Side-chain changes in a minibinder against an LTXXQ motif family protein

Target, from Cyclobacterium xiamenense: MKSLKILSFFFALFLLGTNTSFAQSQETKLTDEQKEQLAQNLEEFQEILNLSETQKSEFESITKKYVGQMMAVRDGGGSRYSKYKKVQSISRNRNAEMKKLLSKEQYETYLEKQKEMQKKMKEKRG

Starting binder, 65 residues: PPESPFDNVVEFTYNAGKKLLKEFFEDDEDEEEDEDEEEMEDFVLFELAFMILLMLLIAFNELNQ

In silico complex, binder last:
């Protein structure tokens, strides 16, 4: 049942500049249980963020804009430091636009999820 | 609190983000002794993973309309 949501994930990866072969390889590595857990977590995030229909359209527009800027940084030239500074700017600008879009409570939820993800990724790195 | 509900998202986006990160800095040499460079790469990795999460949420929203 949740495989349609996983298919949409591969379209998202395609938009990030990965090729179709990469997206298919990632799908085949996931068990049905892992796909279901991904869908459940996305459903939980959607529920706590609680976007209105108007907000969903603008949230998508903002997200796609800054994903495009990230891919331009990847494809552009420059040093590691210069790319890092551009990514920092992208992060700040995305969050500023999200702050304007989201209510105070929604933005706090967005930031909490961002921080939780940072914490868990730091734990994986060790 | 238990970490299992969110850990699968983090693991998946982290692994996908690592592949994209290699495309960011693939031309660089392996000789790294600068701790600041590792922190810069970790920040970029996190931003890639978080952007993937946001794109997943967009796709989920479209499927639930």
């Amino acid at each position: 049942m949740k495989s349609l949501k996983i298919l949409s994930f591969f379209f998202a990866l395609f938009l990030l500049g990965t090729n179709t072969s990469f997206a298919q390889s990632q799908e085949t590595k996931l068990t049905d249980e892992q796909k279901e857990q991904l869908a459940q977590n996305l459903e939980e995030f959607q529920e706590i963020l609680n976007l209105s229909e108007t907000q969903k359209s603008e949230f998508e527009s903002i997200t796609k804009k800054y994903v495009g800027q990230m891919m331009a940084v990847r494809d552009g030239g420059g040093s590691r430091y210069s790319k890092y500074k551009k990514v920092q700017s992208i992060s700040r600008n995305r969050n500023a636009e999200m702050k304007k879009l989201l209510s105070k409570e929604q933005y706090e939820t967005y930031l909490e999820k961002q921080k939780e993800m940072q914490k868990k990724m730091k734990e994986k790195r060790g | 609190p238990p970490e299992s509900p969110f850990d699968n998202v983090v693991e998946f986006t982290y692994n996908a983000g690592k592949k994209l990160l290699k495309e960011f800095f693939e031309d660089d040499e392996d000789e790294e002794e600068d701790e600041d460079e590792e922190e810069m790469e970790d920040f970029v990795l996190f931003e890639l993973a978080f952007m993937i999460l946001l794109m997943l949420l967009i796709a989920f929203n479209e499927l639930n309309q």

The site spanned several target helices, with nonpolar residues such as Leu42, Phe45, Met70, Met117 and Met121 alongside the basic Arg74, Arg80, Arg94 and Arg125. The binder engaged it with two helices joined by an acidic loop. All structures and outcomes here were predicted by a model, and none was measured. Each variant was compared with the reference, the best design up to that point, and every change refers to the binder.

1. With p.Val10Ile, p.Leu20Val and p.Leu57Met, predicted binding was about the same. In the second helix, binder Met57 kept target Phe45 and Gln46 but lost Phe59. In the first, binder Ile10 traded target Met121 for Met117, and position 20 stayed peripheral. These conservative hydrophobic swaps appeared to be tolerated, and the starting design remained the reference.

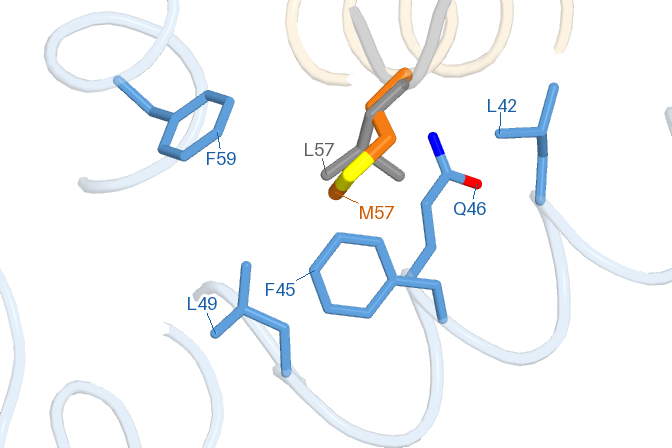
The change p.Leu57Met by target Phe45, Gln46 and Phe59, with the old side chain gray, the new one orange and target residues blue. In every panel, a dashed line is a polar contact in that particular model; a bond that most other predictions lack is treated as absent in the text.

2. The changes p.Glu32Asp, p.Glu47Gln and p.Asn61Gly left the score essentially level. Binder Gln47 replaced a salt bridge to target Arg94 with a hydrogen bond and kept its bond to target Ser91, suggesting that a neutral polar group could serve there. Binder Gly61 gave up a hydrogen bond to target Gln46, while loop position 32 had no lasting contact either way.

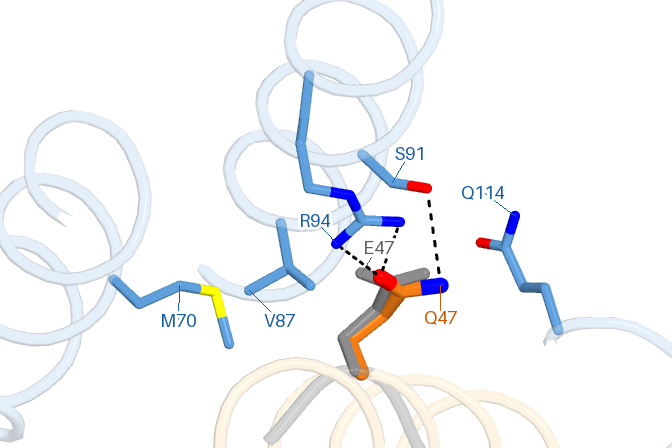
The change p.Glu47Gln by target Val87, Ser91 and Arg94.

3. After p.Asp42Phe and p.Leu53Arg, the modelled interface improved. Binder Phe42 surrendered a salt bridge to target Arg125 but spread across target Gln118, Met121, Lys122 and Arg125, whose long side chains offer a ring plenty of nonpolar surface. Binder Arg53 still lay against target Phe45 and Met117 and added a hydrogen bond to target Asn41. Either change could have supplied the gain, and both were carried forward.

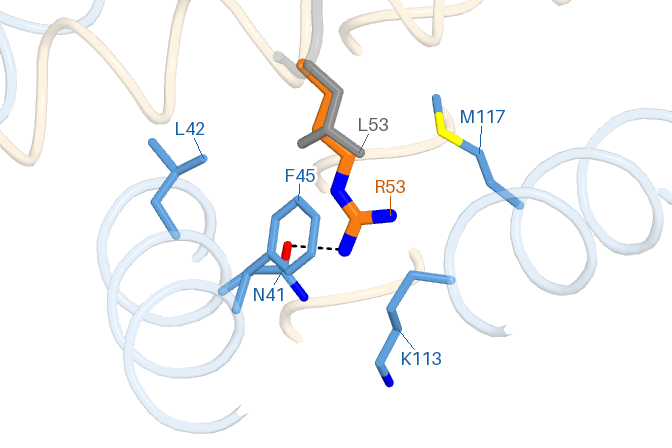
The change p.Leu53Arg among target Asn41, Phe45 and Met117.

4. The pair p.Phe46Leu and p.Leu48Glu made predicted binding much weaker. Binder Leu46 held target Gln118 and Met121 but no longer reached Gln114 or Met117. Binder Glu48 put a carboxylate where leucine had met target Met70. Lost aromatic coverage and the cost of desolvating a charge were both plausible causes.

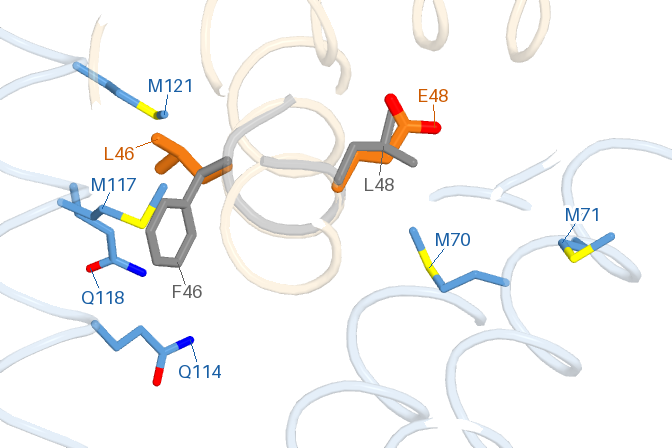
The changes p.Phe46Leu and p.Leu48Glu with target Met70, Gln114, Met117 and Met121.

5. With p.Phe24Ala, p.Leu56Trp and p.Phe60Tyr, the modelled interface deteriorated sharply. Binder Ala24 lost the ring's contacts with target Met70, Val73 and Arg74, and the neighbouring salt bridge from binder Glu23 to target Arg74 disappeared. Binder Trp56 exchanged target Phe9 and Ala12 for Leu38, while binder Tyr60 added target Gln46. The losses pointed to positions 24 and 56 without separating them.

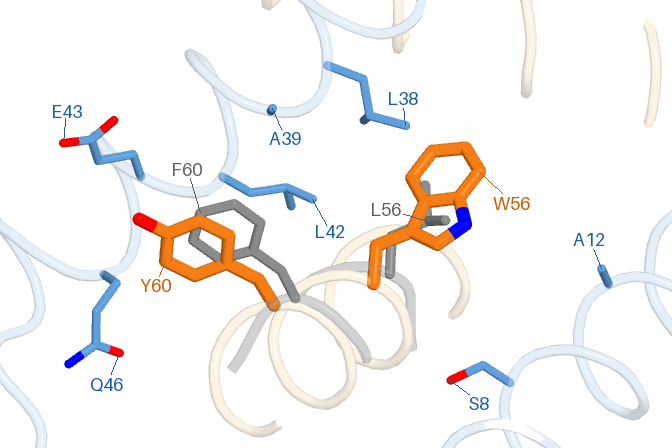
The changes p.Phe60Tyr and p.Leu56Trp near target Ala12, Leu38, Leu42 and Glu43.

6. Introducing p.Glu38Ile and p.Glu62Asp made little difference to the score. Binder position 38 only grazed target Arg125 in either form. Binder Asp62 stayed close to target Glu60, so shortening the acid presumably left any repulsion in place.

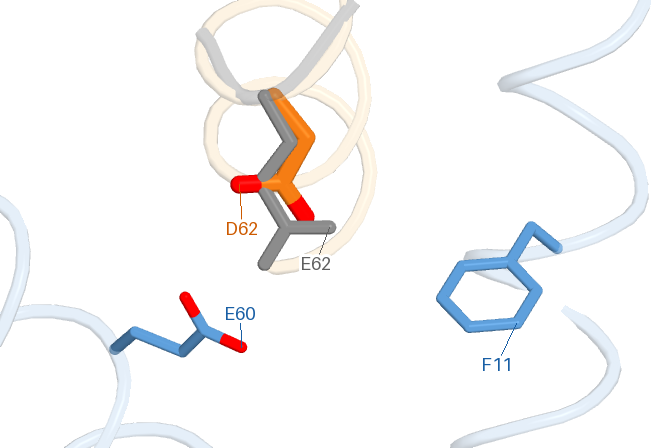
The change p.Glu62Asp near target Phe11 and Glu60.

7. The variant with p.Val9His, p.Glu23Tyr and p.Glu41His was inferior by the score. Binder His9 gained target Leu42 and a hydrogen bond to target Asn41. Binder Tyr23 and His41 still touched target Arg74 and Arg80, respectively, but both salt bridges were gone, the latter replaced by a hydrogen bond. Lost charge pairing may have outweighed the new contacts.

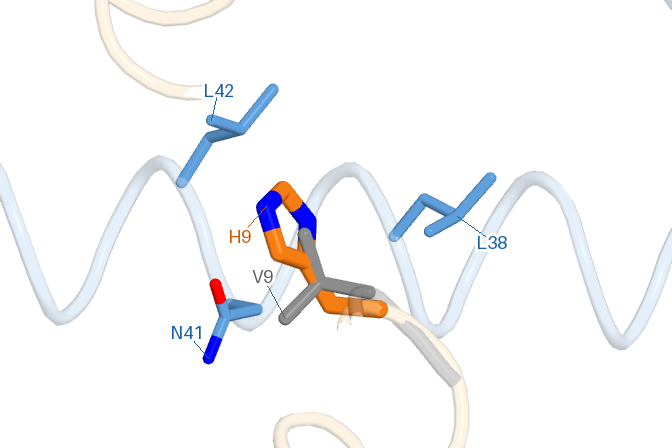
The change p.Val9His by target Leu38, Asn41 and Leu42.

8. For p.Glu38Tyr, p.Ala49Arg and p.Met51Leu, predicted binding was weaker. Binder Tyr38 settled against target Arg125, but binder Leu51 lost target Tyr66 and Arg94. Binder Arg49 brought bulk and charge to the spot where alanine had met target Met121, possibly a poor match for that nonpolar neighbour.

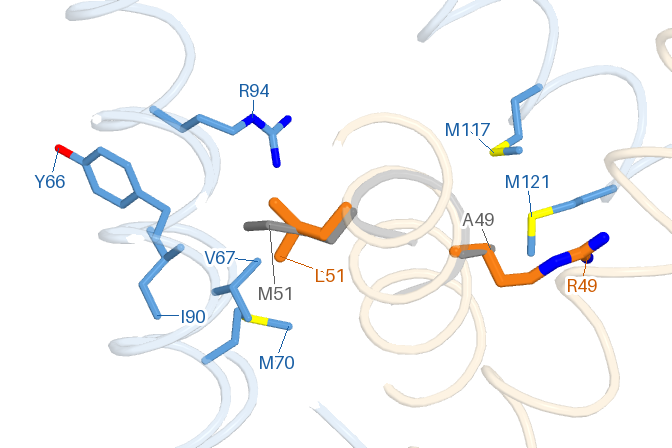
The changes p.Met51Leu and p.Ala49Arg with target Tyr66, Met70, Arg94 and Met121.

9. Following p.Glu29Asn and p.Leu45Asp, the modelled interface deteriorated markedly. In the loop, binder Asn29 let go of target Arg80. Binder Asp45 scarcely reached target Met121, against which leucine had rested. Replacing a hydrophobic contact with a short acid, also a poorer helix former, seemed the likelier cause.

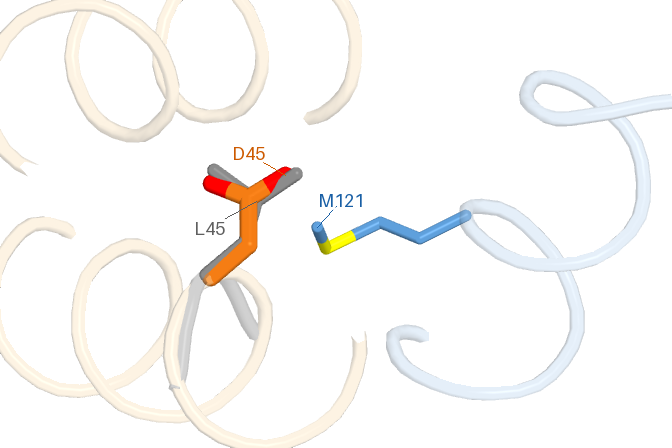
The change p.Leu45Asp beside target Met121.

10. Together, p.Phe43Tyr, p.Phe50Ile and p.Met51Leu scored on a par with the reference. Binder Tyr43 retained target Tyr84, Val87 and Gln88. Binder Ile50 kept target Gln114 but lost Arg94, Tyr110 and Met117, and binder Leu51 again shed contacts. The contacts did not explain why this cost so little, though the result made p.Met51Leu a less likely culprit in variant 8.

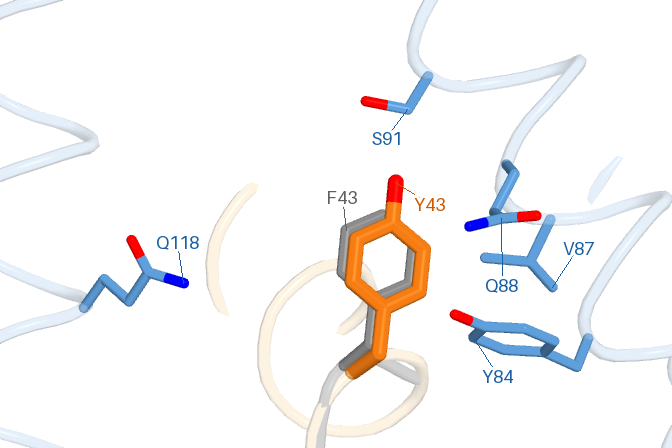
The change p.Phe43Tyr against target Tyr84, Val87 and Gln88.

11. The combination p.Phe50Trp, p.Leu54Ala and p.Phe60Tyr gave stronger predicted binding. Binder Trp50 left target Arg94, reached target Phe45 and Lys113, and formed a hydrogen bond to target Tyr110. Binder Ala54 withdrew from target Phe45, Thr63 and Tyr110, keeping only Phe59, and so perhaps made room for the larger indole. Binder Tyr60 had the same partners as before. No change was tested alone, and all three entered the reference.

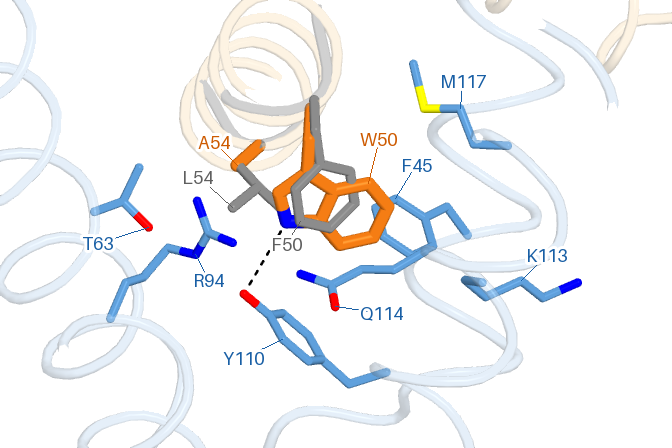
The changes p.Phe50Trp and p.Leu54Ala among target Phe45, Thr63, Tyr110 and Lys113.

12. With p.Tyr14Lys and p.Phe42Tyr, the design was far inferior by the score. Binder Lys14 made hydrogen bonds to the target backbone at Lys120 and Glu123 but lost contact with target Lys124. Binder Tyr42 kept target Met121 and Lys122 while losing Gln118 and Arg125. The new polar bonds apparently did not compensate for reduced aromatic packing along this target helix.

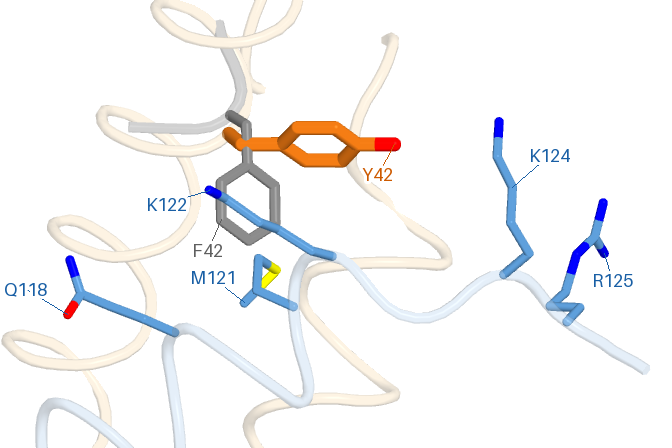
The change p.Phe42Tyr by target Gln118, Met121, Lys122 and Arg125.

13. The changes p.Asp30Glu, p.Glu41Lys and p.Ala59Lys left predicted binding roughly unchanged. Binder position 30 remained uninvolved, and binder Lys59 kept target Phe11 but lost Ser8. Binder Lys41 turned a salt bridge with target Arg80 into a meeting of like charges. That bridge therefore looked dispensable, shifting suspicion in variant 7 toward binder positions 9 and 23.

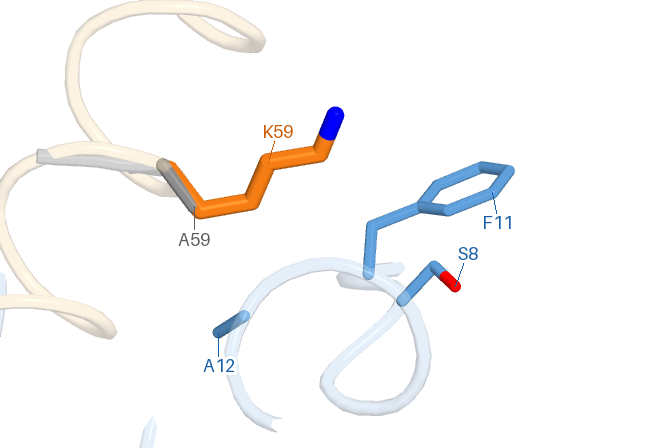
The change p.Ala59Lys near target Ser8, Phe11 and Ala12.

14. After p.Leu45Ala and p.Leu56Glu, predicted binding was far weaker. Binder Ala45 all but lost target Met121, as aspartate had. Binder Glu56 lost target Ala12 and Leu38 and set a charge against target Phe9 and Leu42. Each change removed a leucine from a nonpolar patch, and either could have accounted for the drop.

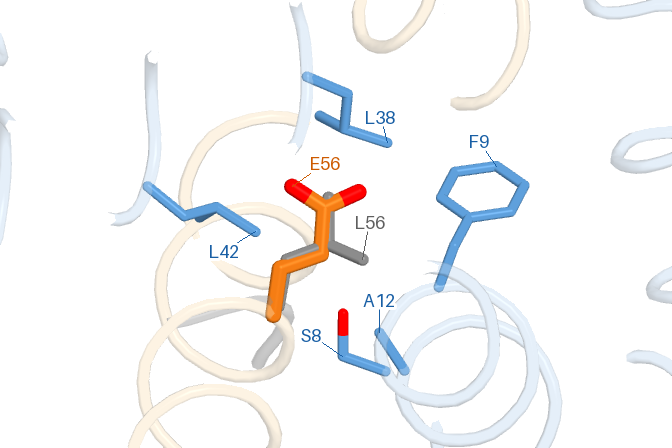
The change p.Leu56Glu among target Phe9, Ala12, Leu38 and Leu42.

15. With p.Glu41Asp, p.Phe43Leu and p.Leu56Val, the modelled interface deteriorated. Binder Asp41 preserved the salt bridge to target Arg80. Binder Leu43, however, lost target Val87 and Gln88, and binder Val56 fell short of target Leu38. Both remained hydrophobic, which suggested that reach and shape mattered too.

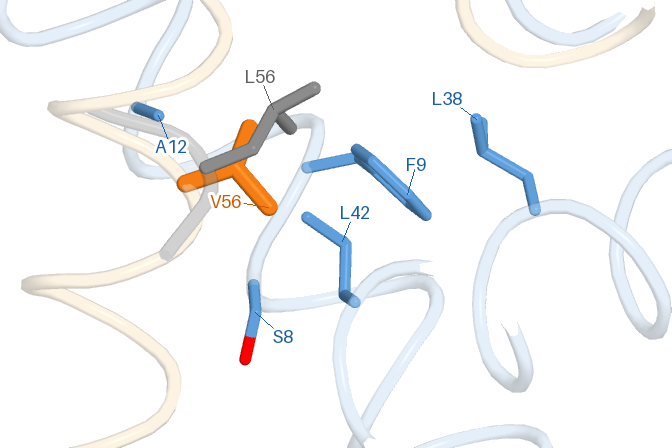
The change p.Leu56Val among target Phe9, Ala12, Leu38 and Leu42.

16. The variant with p.Ser4Thr, p.Ala16Glu and p.Glu37Thr was comparable to the reference by the score. Binder Thr4 and Glu16 only brushed target Gln37 and Gln26, respectively, much like their predecessors, while binder Thr37 made fuller contact with target Arg80. These positions at the rim seemed permissive.

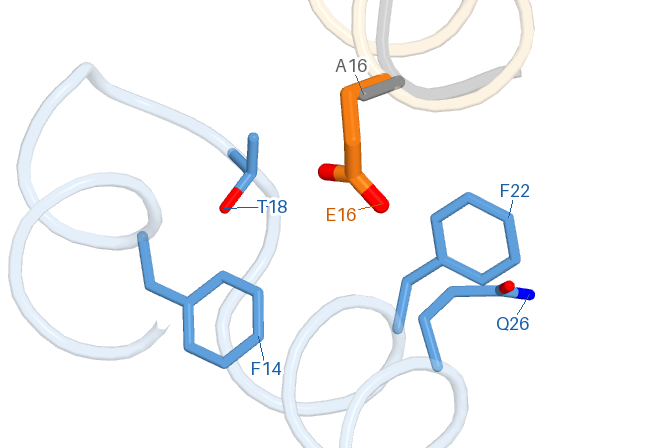
The change p.Ala16Glu near target Phe22 and Gln26.

The best design overall was variant 11, which carried p.Asp42Phe, p.Phe50Trp, p.Leu53Arg, p.Leu54Ala and p.Phe60Tyr. It was far superior to the start by the score, and its interface was predicted with confidence.

Final binder: PPESPFDNVVEFTYNAGKKLLKEFFEDDEDEEEDEDEEEMEFFVLFELAWMIRAMLLIAYNELNQ

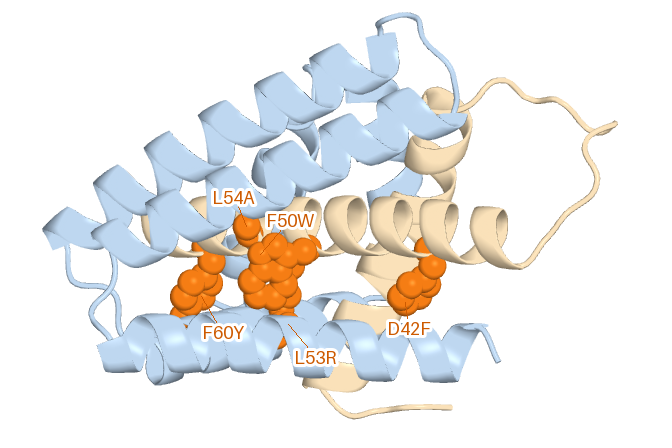
The whole final complex, with the target pale blue, the binder pale orange and side chains that differ from the start as orange spheres.

Against this target, the predictions favored a largely hydrophobic second binder helix, with Phe42, Leu45, Phe46 and a small Ala49 gathered around target Met121. Further along, they favored a large Trp50 paired with a small Ala54, together with Arg53. Binder Trp50 and Arg53 each combined packing on target Phe45 and Met117 with a hydrogen bond. An aromatic ring suited binder position 43, and leucine suited position 56, where every variant with a larger, smaller or charged residue fared worse. On the first binder helix, the predictions supported keeping the rings of Tyr14 and Phe24, and the acidic Glu23 opposite target Arg74.

The predictions disfavored new charges against target Met70, Met121 or the Phe9 and Leu42 patch, as well as shortening the binder leucines and rings that covered them. Binder loop positions 30 and 32, the rim and the salt bridge from position 41 allowed more freedom. Because the changes always came in groups, each single-residue preference remained an inference.